Side-chain substitutions in an antibody Fv against a Spiroplasma histidine triad protein

The target is a histidine triad protein from Spiroplasma, possibly a single domain of it.

Target sequence: MENCIFCKIINKEIPSKVIYENEFTIAFLDVFPNSDGHCLVIPKKHFENFELTDDQYAFEVLKTKKEVIKILRNKLPVEPTGFNYISNQGEQAFQTVFHYHEHIIPKYVKEEGYTFVIKKDEAKMTDLEKLHQLFK

Starting Fv: VH: QVQLVQSGAEVKKPGASVKVSCKASGYTFHHYNLNWMRQAPGQGLEWMGWINPFYDYATYADKFQGRVTFTLDTSISTAYMELSRLRSDDTAVYYCARAHPRYDYLGYWGQGTLVTVSS VL: DVVMTQSPLSLPVTLGQPASISCRSSQSLQDQYGNTRLHWYLQKPGQSPQLLIYLVSNRFSGVPDRFSGSGSGTDFTLKISRVEAEDVGVYYCMQTLKWPYTFGQGTKLEIK

Structure prediction before any mutation:
């Protein structure tokens, strides 16, 4: 897609720090990392988000995430103690690049790197039983 | 509050170069493309191209390819447009604007920078 | 390049009356997801452009509801239901479907 920065990375029009690549996917280091080893895994075809991604490509992304974890554990000088896996879908969910991508964010200590704040208004939440009835 | 503040007016001779700055504030600089436009006196708006601050990657309209360069200083959230080999018909007000990341509409504009090229 | 053609180029309007501005594109502005990449701007005298309407019909933040947009395919319209003195300026349509992004020639709205 002409105005997609990740499509330009796939086409080698923009250099990136690639750590894994196959026929369907590419993984590269994030240029504004939250921690050492923070990287992205993307399909080599343009899909706006996870929901719109063809199953074949979504499956390949999941497989590549597992390969990337092995690479990170083997190559990083300090072994991560955990990982956060994040894909944002929609502007209200903080999506800023509209090409499906999965963040892999290494954690070393709990208080550093990727963190999050939950803002919950319990008074606006639907009764759980009522909510469940909508799925039958 | 999103704000784009541009450098002041410039007077140049034909054949010279000009570099206009655009300092951004009120948002995460690398999340949005910055577009550059110009407007000759009494004329309409012309798109010159854009730069992605995340990857420091610029794209230029064909008309300007080879004469314009977009650069960044991310440490001060500032973008630059440099136009070389100036001609009298490059006299214009130059604008930077922040694009929406999905649809590229230009919600926030700098105040404009008048560049005058006198023969 | 996608050519954007506005009419009229000059639009004198009586204060309090409606105004309508047409924009025509040389090709469909619909993207692969069904969004139509047509936007409207107002440039008031001595100011930089400001966004009014995005994606044909959506008012940008702070834009009064007397401004509305409509259209599809290649034909688009900006309407002002009751023109106020502060609406004086040049109106531009813009497409963001294909590079280079292009603007219409502008429509100068004046109070007569």
């Amino acid at each position: 897609m002409e105005n997609c920065i990740f499509c330009k990375i796939i086409n080698k029009e923009i250099p990136s720090k690639v750590i894994y690549e196959n026929e369907f996917t590419i993984a590269f280091l994030d240029v504004f990392p939250n921690s050492d080893g923070h990287c992205l895994v993307i399909p080599k075809k343009h899909f706006e988000n996870f929901e719109l991604t063809d199953d074949q490509y979504a499956f390949e992304v999941l497989k590549t995430k597992k390969e990337v974890i092995k690479i990170l554990r083997n190559k990083l000088p300090v072994e991560p103690t955990g990982f956060n896996y994040i894909s944002n879908q929609g502007e209200q969910a903080f999506q800023t690049v509209f090409h499906y991508h999965e963040h892999i964010i290494p954690k070393y200590v709990k208080e550093e790197g990727y963190t999050f704040v939950i803002k919950k208004d319990e008074a606006k939440m639907t009764d759980l039983e009522k909510l469940h009835q909508l799925f039958k | 509050q999103v704000q784009l503040v541009q450098s002041g007016a410039e007077v140049k001779k034909p054949g010279a170069s000009v570099k206009v700055s655009c300092k951004a504030s009120g948002y995460t600089f690398h999340h949005y493309n910055l577009n550059w436009m110009r407007q000759a006196p009494g004329q309409g708006l012309e798109w010159m191209g854009w730069i992605n601050p995340f990857y420091d990657y610029a794209t230029y309209a064909d008309k300007f390819q080879g004469r314009v360069t977009f650069t960044l200083d991310t440490s001060i959230s500032t973008a630059y447009m440099e136009l070389s080999r100036l001609r009298s018909d490059d006299t214009a007000v130059y604008y930077c604007a922040r694009a929406h990341p999905r649809y590229d509409y230009l919600g926030y504009w700098g105040q404009g920078t008048l560049v005058t090229v006198s023969s | 390049d996608v050519v954007m053609t506005q009419s009229p180029l000059s639009l004198p309007v009586t204060l309090g009356q409606p105004a309508s501005i047409s924009c025509r594109s040389s090709q469909s502005l619909q993207d692969q997801y069904g969004n139509t990449r047509l936007h409207w701007y107002l440039q008031k005298p001595g100011q930089s452009p400001q966004l009014l309407i995005y994606l044909v019909s959506n008012r940008f933040s702070g834009v009064p509801d007397r401004f509305s947009g409509s259209g599809s395919g290649t034909d688009f319209t900006l309407k002002i239901s009751r023109v106020e003195a502060e609406d004086v300026g040049v109106y531009y349509c813009m497409q963001t479907l294909k590079w280079p992004y292009t603007f219409g020639q502008g429509t100068k709205l004046e109070i007569k």

All the structures and binding effects described here are computed, and nothing has been measured experimentally.

The first variant, H:Y57F/L:Y33F, is predicted to weaken binding sharply relative to the starting design. (H: and L: mark the binder's heavy and light chains, target residues have no prefix, and each chain is numbered sequentially.) H:Y57 in CDR-H2 lies against I5, K8 and I14 of the target, and L:Y33 in CDR-L1 rests on E48. With phenylalanine at both positions, the Fv has no reliable placement. Only the hydroxyls are gone, so at least one may matter, although the original contacts don't show why. The start remains the template, meaning the best design so far, on which each new variant is built.

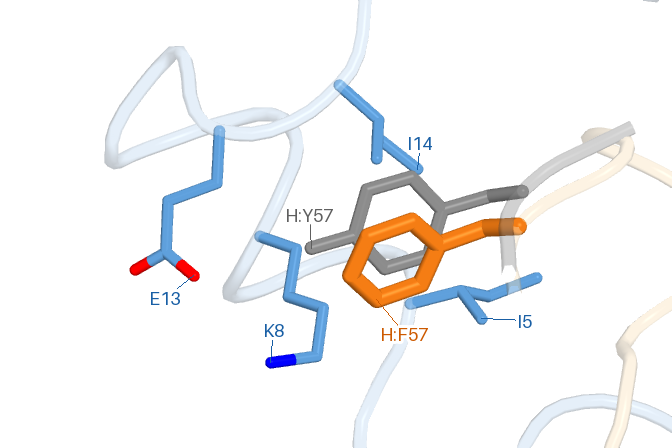
H:Y57F beside target I5, K8, E13 and I14, with the old side chain in gray, the new one in orange and the target residues in blue. Only one of the repeated predictions is pictured each time, with dashes for its possible hydrogen bonds; the text follows the consensus of the predictions, so the two can differ.

H:H31N/H:H100E/L:W99E leaves predicted binding about the same, and the template stays. Asparagine at H:31 keeps the contact with T96. In CDR-H3, H:E100 trades a hydrogen bond to E91 for a like charge near it, while in CDR-L3, L:E99 gives up the tryptophan's packing against E2, N3 and K8 and puts its own charge close to E2. Both glutamates look unfavorable. A new hydrogen bond from L:Y33 to the E48 backbone may compensate, but the contacts don't fully explain the tie.

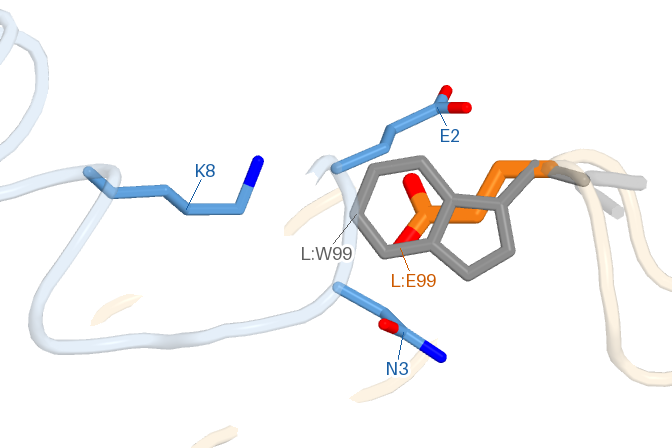
L:W99E with target E2, N3 and K8.

With H:N52I/H:Y57L, binding is predicted to weaken greatly. Both original CDR-H2 residues touch I5 on a target helix, and H:Y57 also reaches K8 and I14. Aliphatic side chains might seem a natural match for isoleucines, yet the variant yields no dependable complex. This patch may need a particular shape as well as hydrophobicity, though either substitution could be responsible.

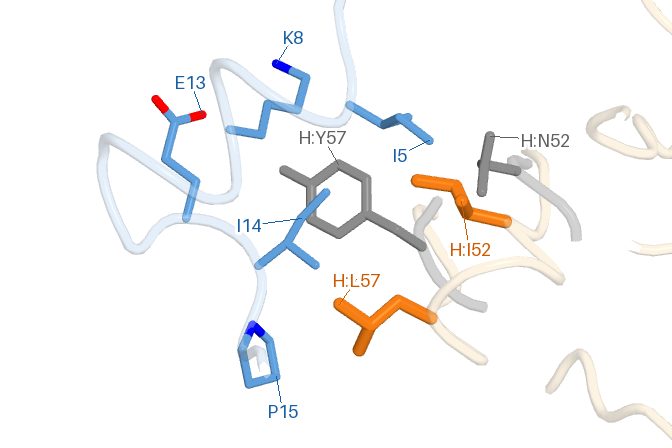
H:N52I and H:Y57L near target I5, K8, E13, I14 and P15.

H:Y57R/H:P101T/H:D104T is also predicted to weaken binding by a wide margin. It disturbs the ring over I5, K8 and I14, the CDR-H3 proline against F98, and the aspartate that hydrogen-bonds to N3. An arginine near K8 could add charge repulsion, but the variant's position on the target is too uncertain to check that.

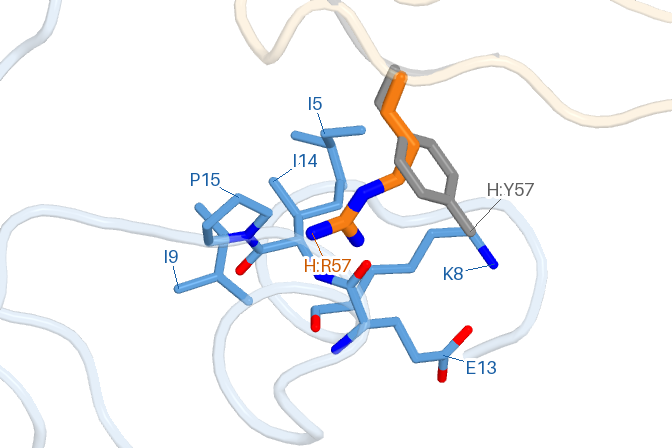
H:Y57R laid onto the template's pose, with target I5, K8, I9, E13, I14 and P15.

H:P53I/H:T59Q/H:H100N is predicted to strengthen binding and becomes the template. H:P53 only grazes F32, and the isoleucine replacing it has no consistent target contact. H:Q59 just reaches K8, where threonine has no regular partner. H:N100 makes only light contact with E91 in this model, without the histidine's hydrogen bond. These contacts don't account for the gain. A change in how the loops sit is plausible, since L:Y33 now lies against H46, E48 and L52 and hydrogen-bonds to the H46 backbone, but no single substitution can take the credit.

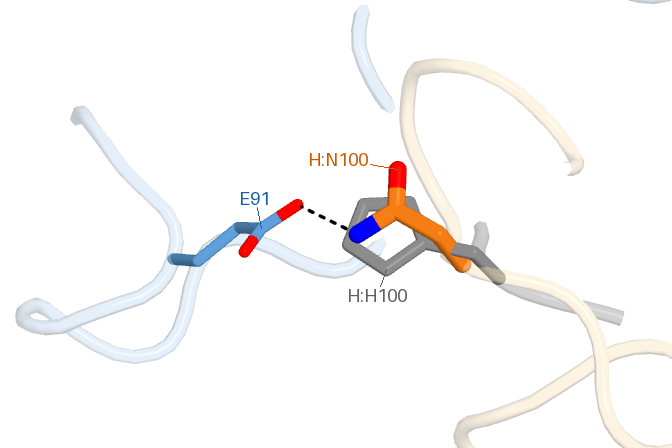
H:H100N next to target E91.

Against the new template, H:Y55R/H:P101N/L:Y33H is predicted to weaken binding severely. H:Y55 in CDR-H2 occupies a hydrophobic patch made of I5, F6, I9 and V31, probably a poor environment for arginine's charge. The variant also puts a polar residue where proline meets F98 and shrinks the ring that covers H46, E48 and L52. No convincing bound arrangement emerges, and any of these changes could contribute.

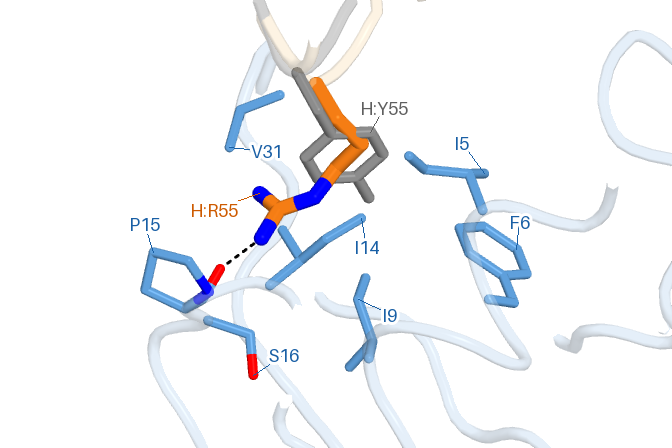
H:Y55R among target residues including I5, F6, I9, I14 and V31.

On its own, H:H31N has essentially no effect on predicted binding and is not carried forward. This CDR-H1 position sits against T96 as either histidine or asparagine. A small amide apparently serves as well as the imidazole ring, in keeping with the contact that survives in the earlier variant containing H:H31N.

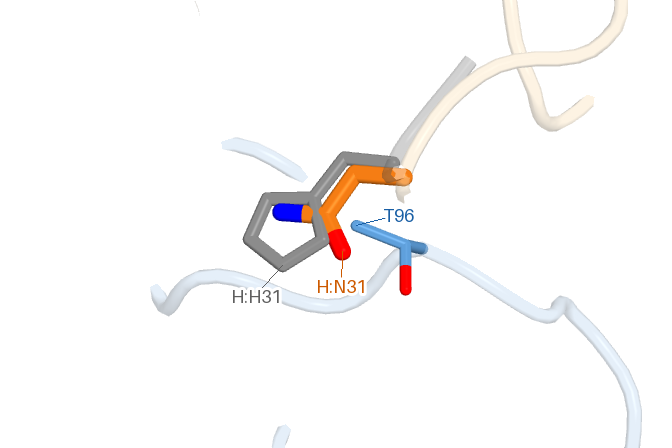
H:H31N beside target T96.

For H:H30K/L:Q32W/L:R37Y, the prediction is much weaker binding. In the template, H:H30 lies against F32, while the two CDR-L1 residues are at the fringe, L:Q32 brushing M1 and H46, and L:R37 brushing M1, N3 and E48. The variant cannot be placed with confidence. Lysine may be a poorer partner for F32 than a flat ring is, or the two bulky aromatics may crowd the edge of the interface.

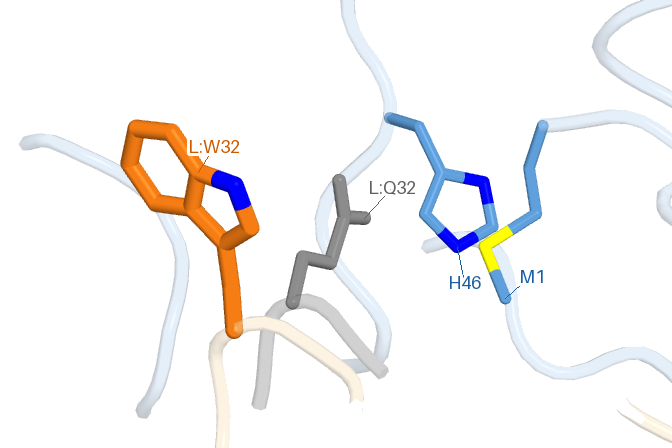
L:Q32W superimposed on the template's pose, with target M1 and H46.

H:P101S/H:R102Y/L:R37L is predicted to weaken binding drastically. H:P101 and H:R102 both press against F98, and the arginine also forms a salt bridge with E48, a residue that L:R37 touches lightly. Tyrosine could in principle pack against F98, but it cannot supply the charge. With no trustworthy model of the new contacts, the likely causes are the loss of positive charge near E48 and a looser CDR-H3 without its proline.

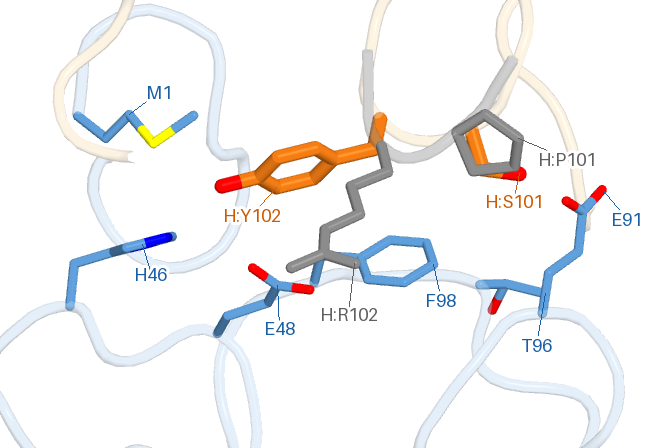
H:P101S and H:R102Y with target residues including E48, E91, T96 and F98.

The single substitution H:R102L is predicted to weaken binding greatly. Leucine offers a hydrophobic surface for F98, but it is shorter than arginine and cannot pair with E48, and the Fv no longer settles into a clear position. Because nothing else changes, the loss belongs to this site. It probably needs both of arginine's features, a long stem to lie against the ring and a charged tip for the carboxylate.

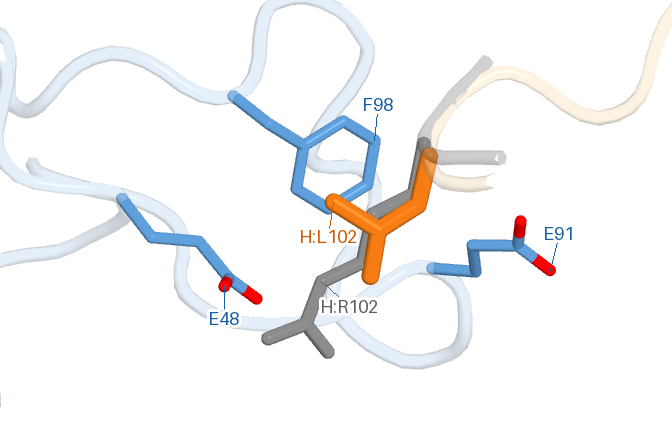
H:R102L with target E48, E91 and F98.

L:R37T is predicted to leave binding roughly unchanged, so the template keeps its arginine. The glancing contacts with M1, N3 and E48 disappear, and threonine makes no lasting ones of its own. Compare this with H:R102. Both arginines are near E48, but the one that forms no salt bridge appears dispensable.

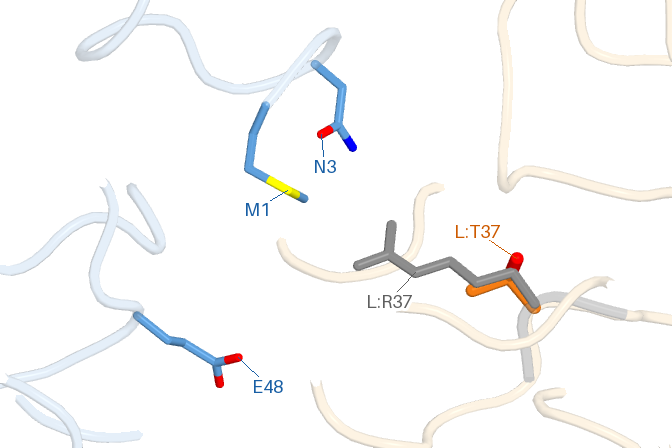
L:R37T near target M1, N3 and E48.

Combining H:Y57L/L:Q32Y/L:K98P is predicted to weaken binding substantially. The two light-chain residues have only marginal contacts in the template, L:Q32 with M1 and H46, and L:K98 with E2, whereas H:Y57 covers I5, K8 and I14. Like every other variant that replaces H:Y57, this one has no well-defined binding mode. That makes the tyrosine a strong suspect, but it is never changed alone, and here a proline could also distort CDR-L3.

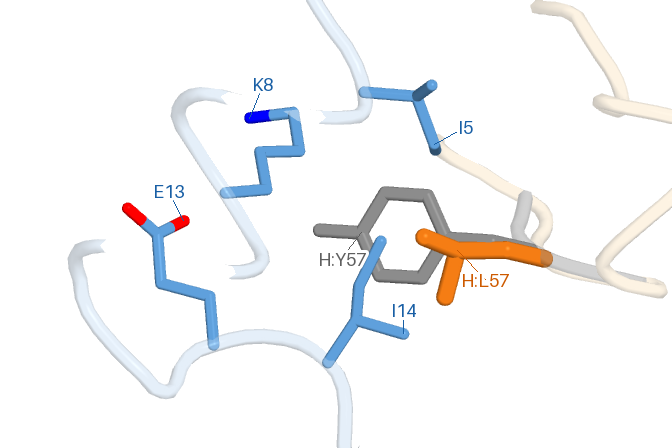
H:Y57L overlaid on the template's pose, with target I5, K8, E13 and I14.

H:Y55F/H:R102N brings a large predicted weakening of binding. Phenylalanine should remain compatible with I5, F6, I9 and V31, while asparagine lacks the charge for E48 and may be too short for F98. The modelled complex is too uncertain to read. Given the H:R102L result, losing the arginine is probably explanation enough, so this variant says little about H:Y55F.

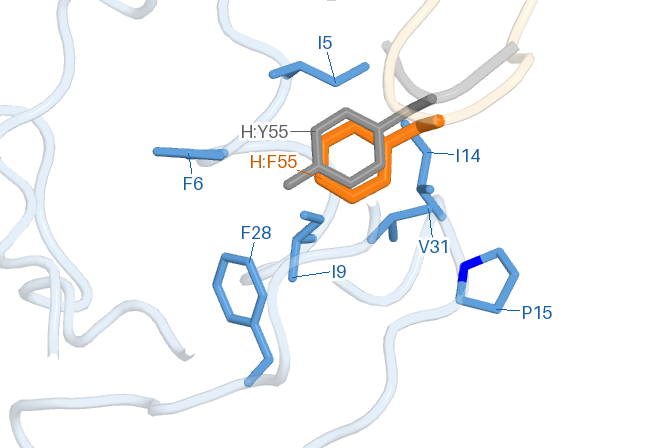
H:Y55F amid target residues including I5, F6, I9, I14 and V31.

H:Y55M/L:W99E is predicted to strengthen binding, and both substitutions enter the template. Where tyrosine contacts I5, F6, I9 and V31, H:M55 contacts I5, I9 and I14. A flexible, nonpolar methionine may fit more easily among these branched side chains. L:E99 only skims N3, giving up the tryptophan's packing against E2, N3 and K8 and a backbone hydrogen bond to E2.

The surrounding contacts shift too. H:F54 gains F6, H:T74 meets F32 and L:Y101 hydrogen-bonds to N3, while L:Y33 stops packing against H46. It is tempting to credit the methionine, since L:W99E also appears in an earlier neutral variant, but neither substitution is tested alone.

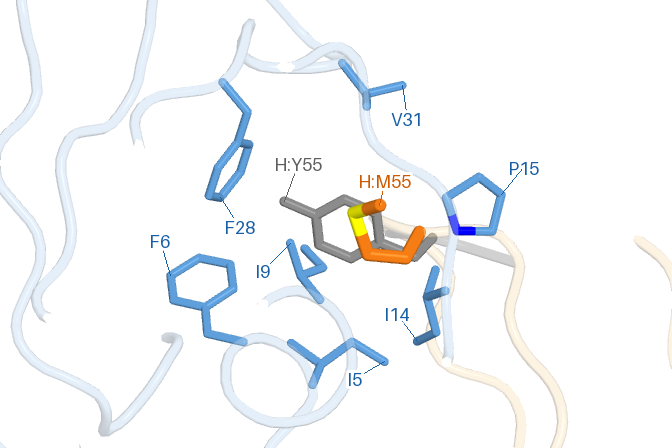
H:Y55M with target residues including I5, F6, I9, I14 and V31.

Adding H:F54Y is predicted to strengthen binding further, making this the template. The phenylalanine lies against F6, D30, F32 and L40 of the target. Tyrosine keeps F6, D30 and F32, touches V31 in place of L40, and forms a hydrogen bond to D30, although H:T74 loses its contact with F32. The likely reason for the gain is that the ring still serves its aromatic neighbors while the added hydroxyl finds a polar partner right beside them.

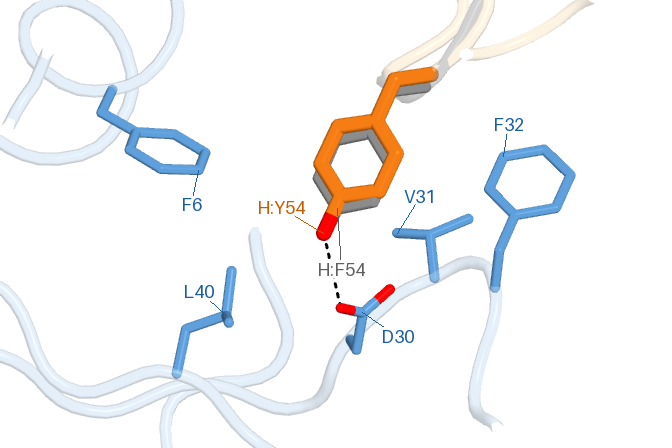
H:F54Y with target F6, D30, V31, F32 and L40.

H:N52F is predicted to weaken binding sharply and is not kept. Asparagine touches I5, and phenylalanine reaches both I5 and K8, but H:Y57 loses its own contact with K8. Elsewhere, H:T74 regains F32, L:Q32 meets M1 and L:Y33 hydrogen-bonds to the H46 backbone, so the contacts alone don't explain so large a drop. The bulky ring may compete with H:Y57 for space along the helix. Extra contacts evidently need not mean a better fit.

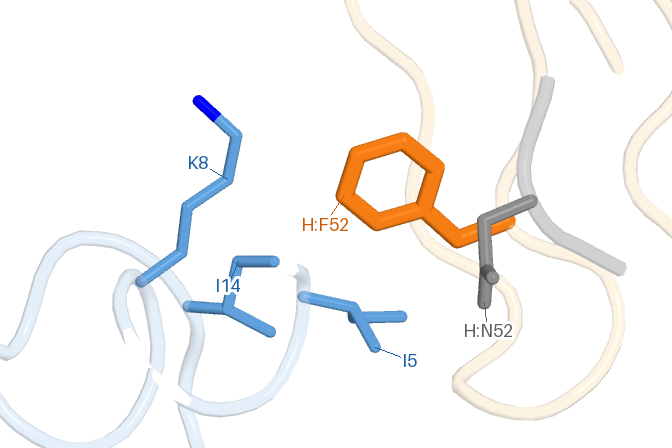
H:N52F beside target I5, K8 and I14.

The best design overall is therefore the template carrying H:P53I/H:F54Y/H:Y55M/H:T59Q/H:H100N/L:W99E. It is predicted to bind far more strongly than the start, with moderate confidence in the modelled interface.

Final Fv: VH: QVQLVQSGAEVKKPGASVKVSCKASGYTFHHYNLNWMRQAPGQGLEWMGWINIYMDYAQYADKFQGRVTFTLDTSISTAYMELSRLRSDDTAVYYCARANPRYDYLGYWGQGTLVTVSS VL: DVVMTQSPLSLPVTLGQPASISCRSSQSLQDQYGNTRLHWYLQKPGQSPQLLIYLVSNRFSGVPDRFSGSGSGTDFTLKISRVEAEDVGVYYCMQTLKEPYTFGQGTKLEIK

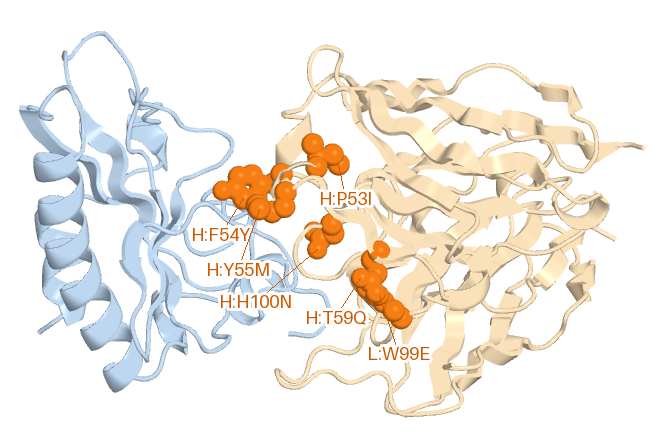
The whole final complex, with the target in pale blue, the binder in pale orange and the side chains that differ from the start as orange spheres.

Against this target, the predictions favor a CDR-H2 that covers the largely hydrophobic surface of I5, F6, I9, I14, V31 and F32. That means tyrosine at H:54, for aromatic packing plus a hydrogen bond to D30, a nonpolar side chain such as methionine at H:55, probably tyrosine at H:57, and a small residue like asparagine at H:52. In CDR-H3 they favor arginine at H:102 to engage both E48 and F98, and more tentatively proline at H:101 against T96 and F98. Around these, the final model has hydrogen bonds from H:N100 to E91 and from H:D104 and L:Y101 to N3, with H:H30 against F32 and L:Y33 against E48.

H:31 and L:37 each tolerate a smaller polar residue, and L:99 does not appear to need its tryptophan. The clearest things to avoid, each shown by a single substitution, are losing the arginine at H:102 and putting a bulky ring at H:52. On the weaker evidence of combined substitutions, the predictions also argue against replacing H:Y57, H:P101 or L:Y33, placing a charge at H:55, or adding a large aromatic at L:32.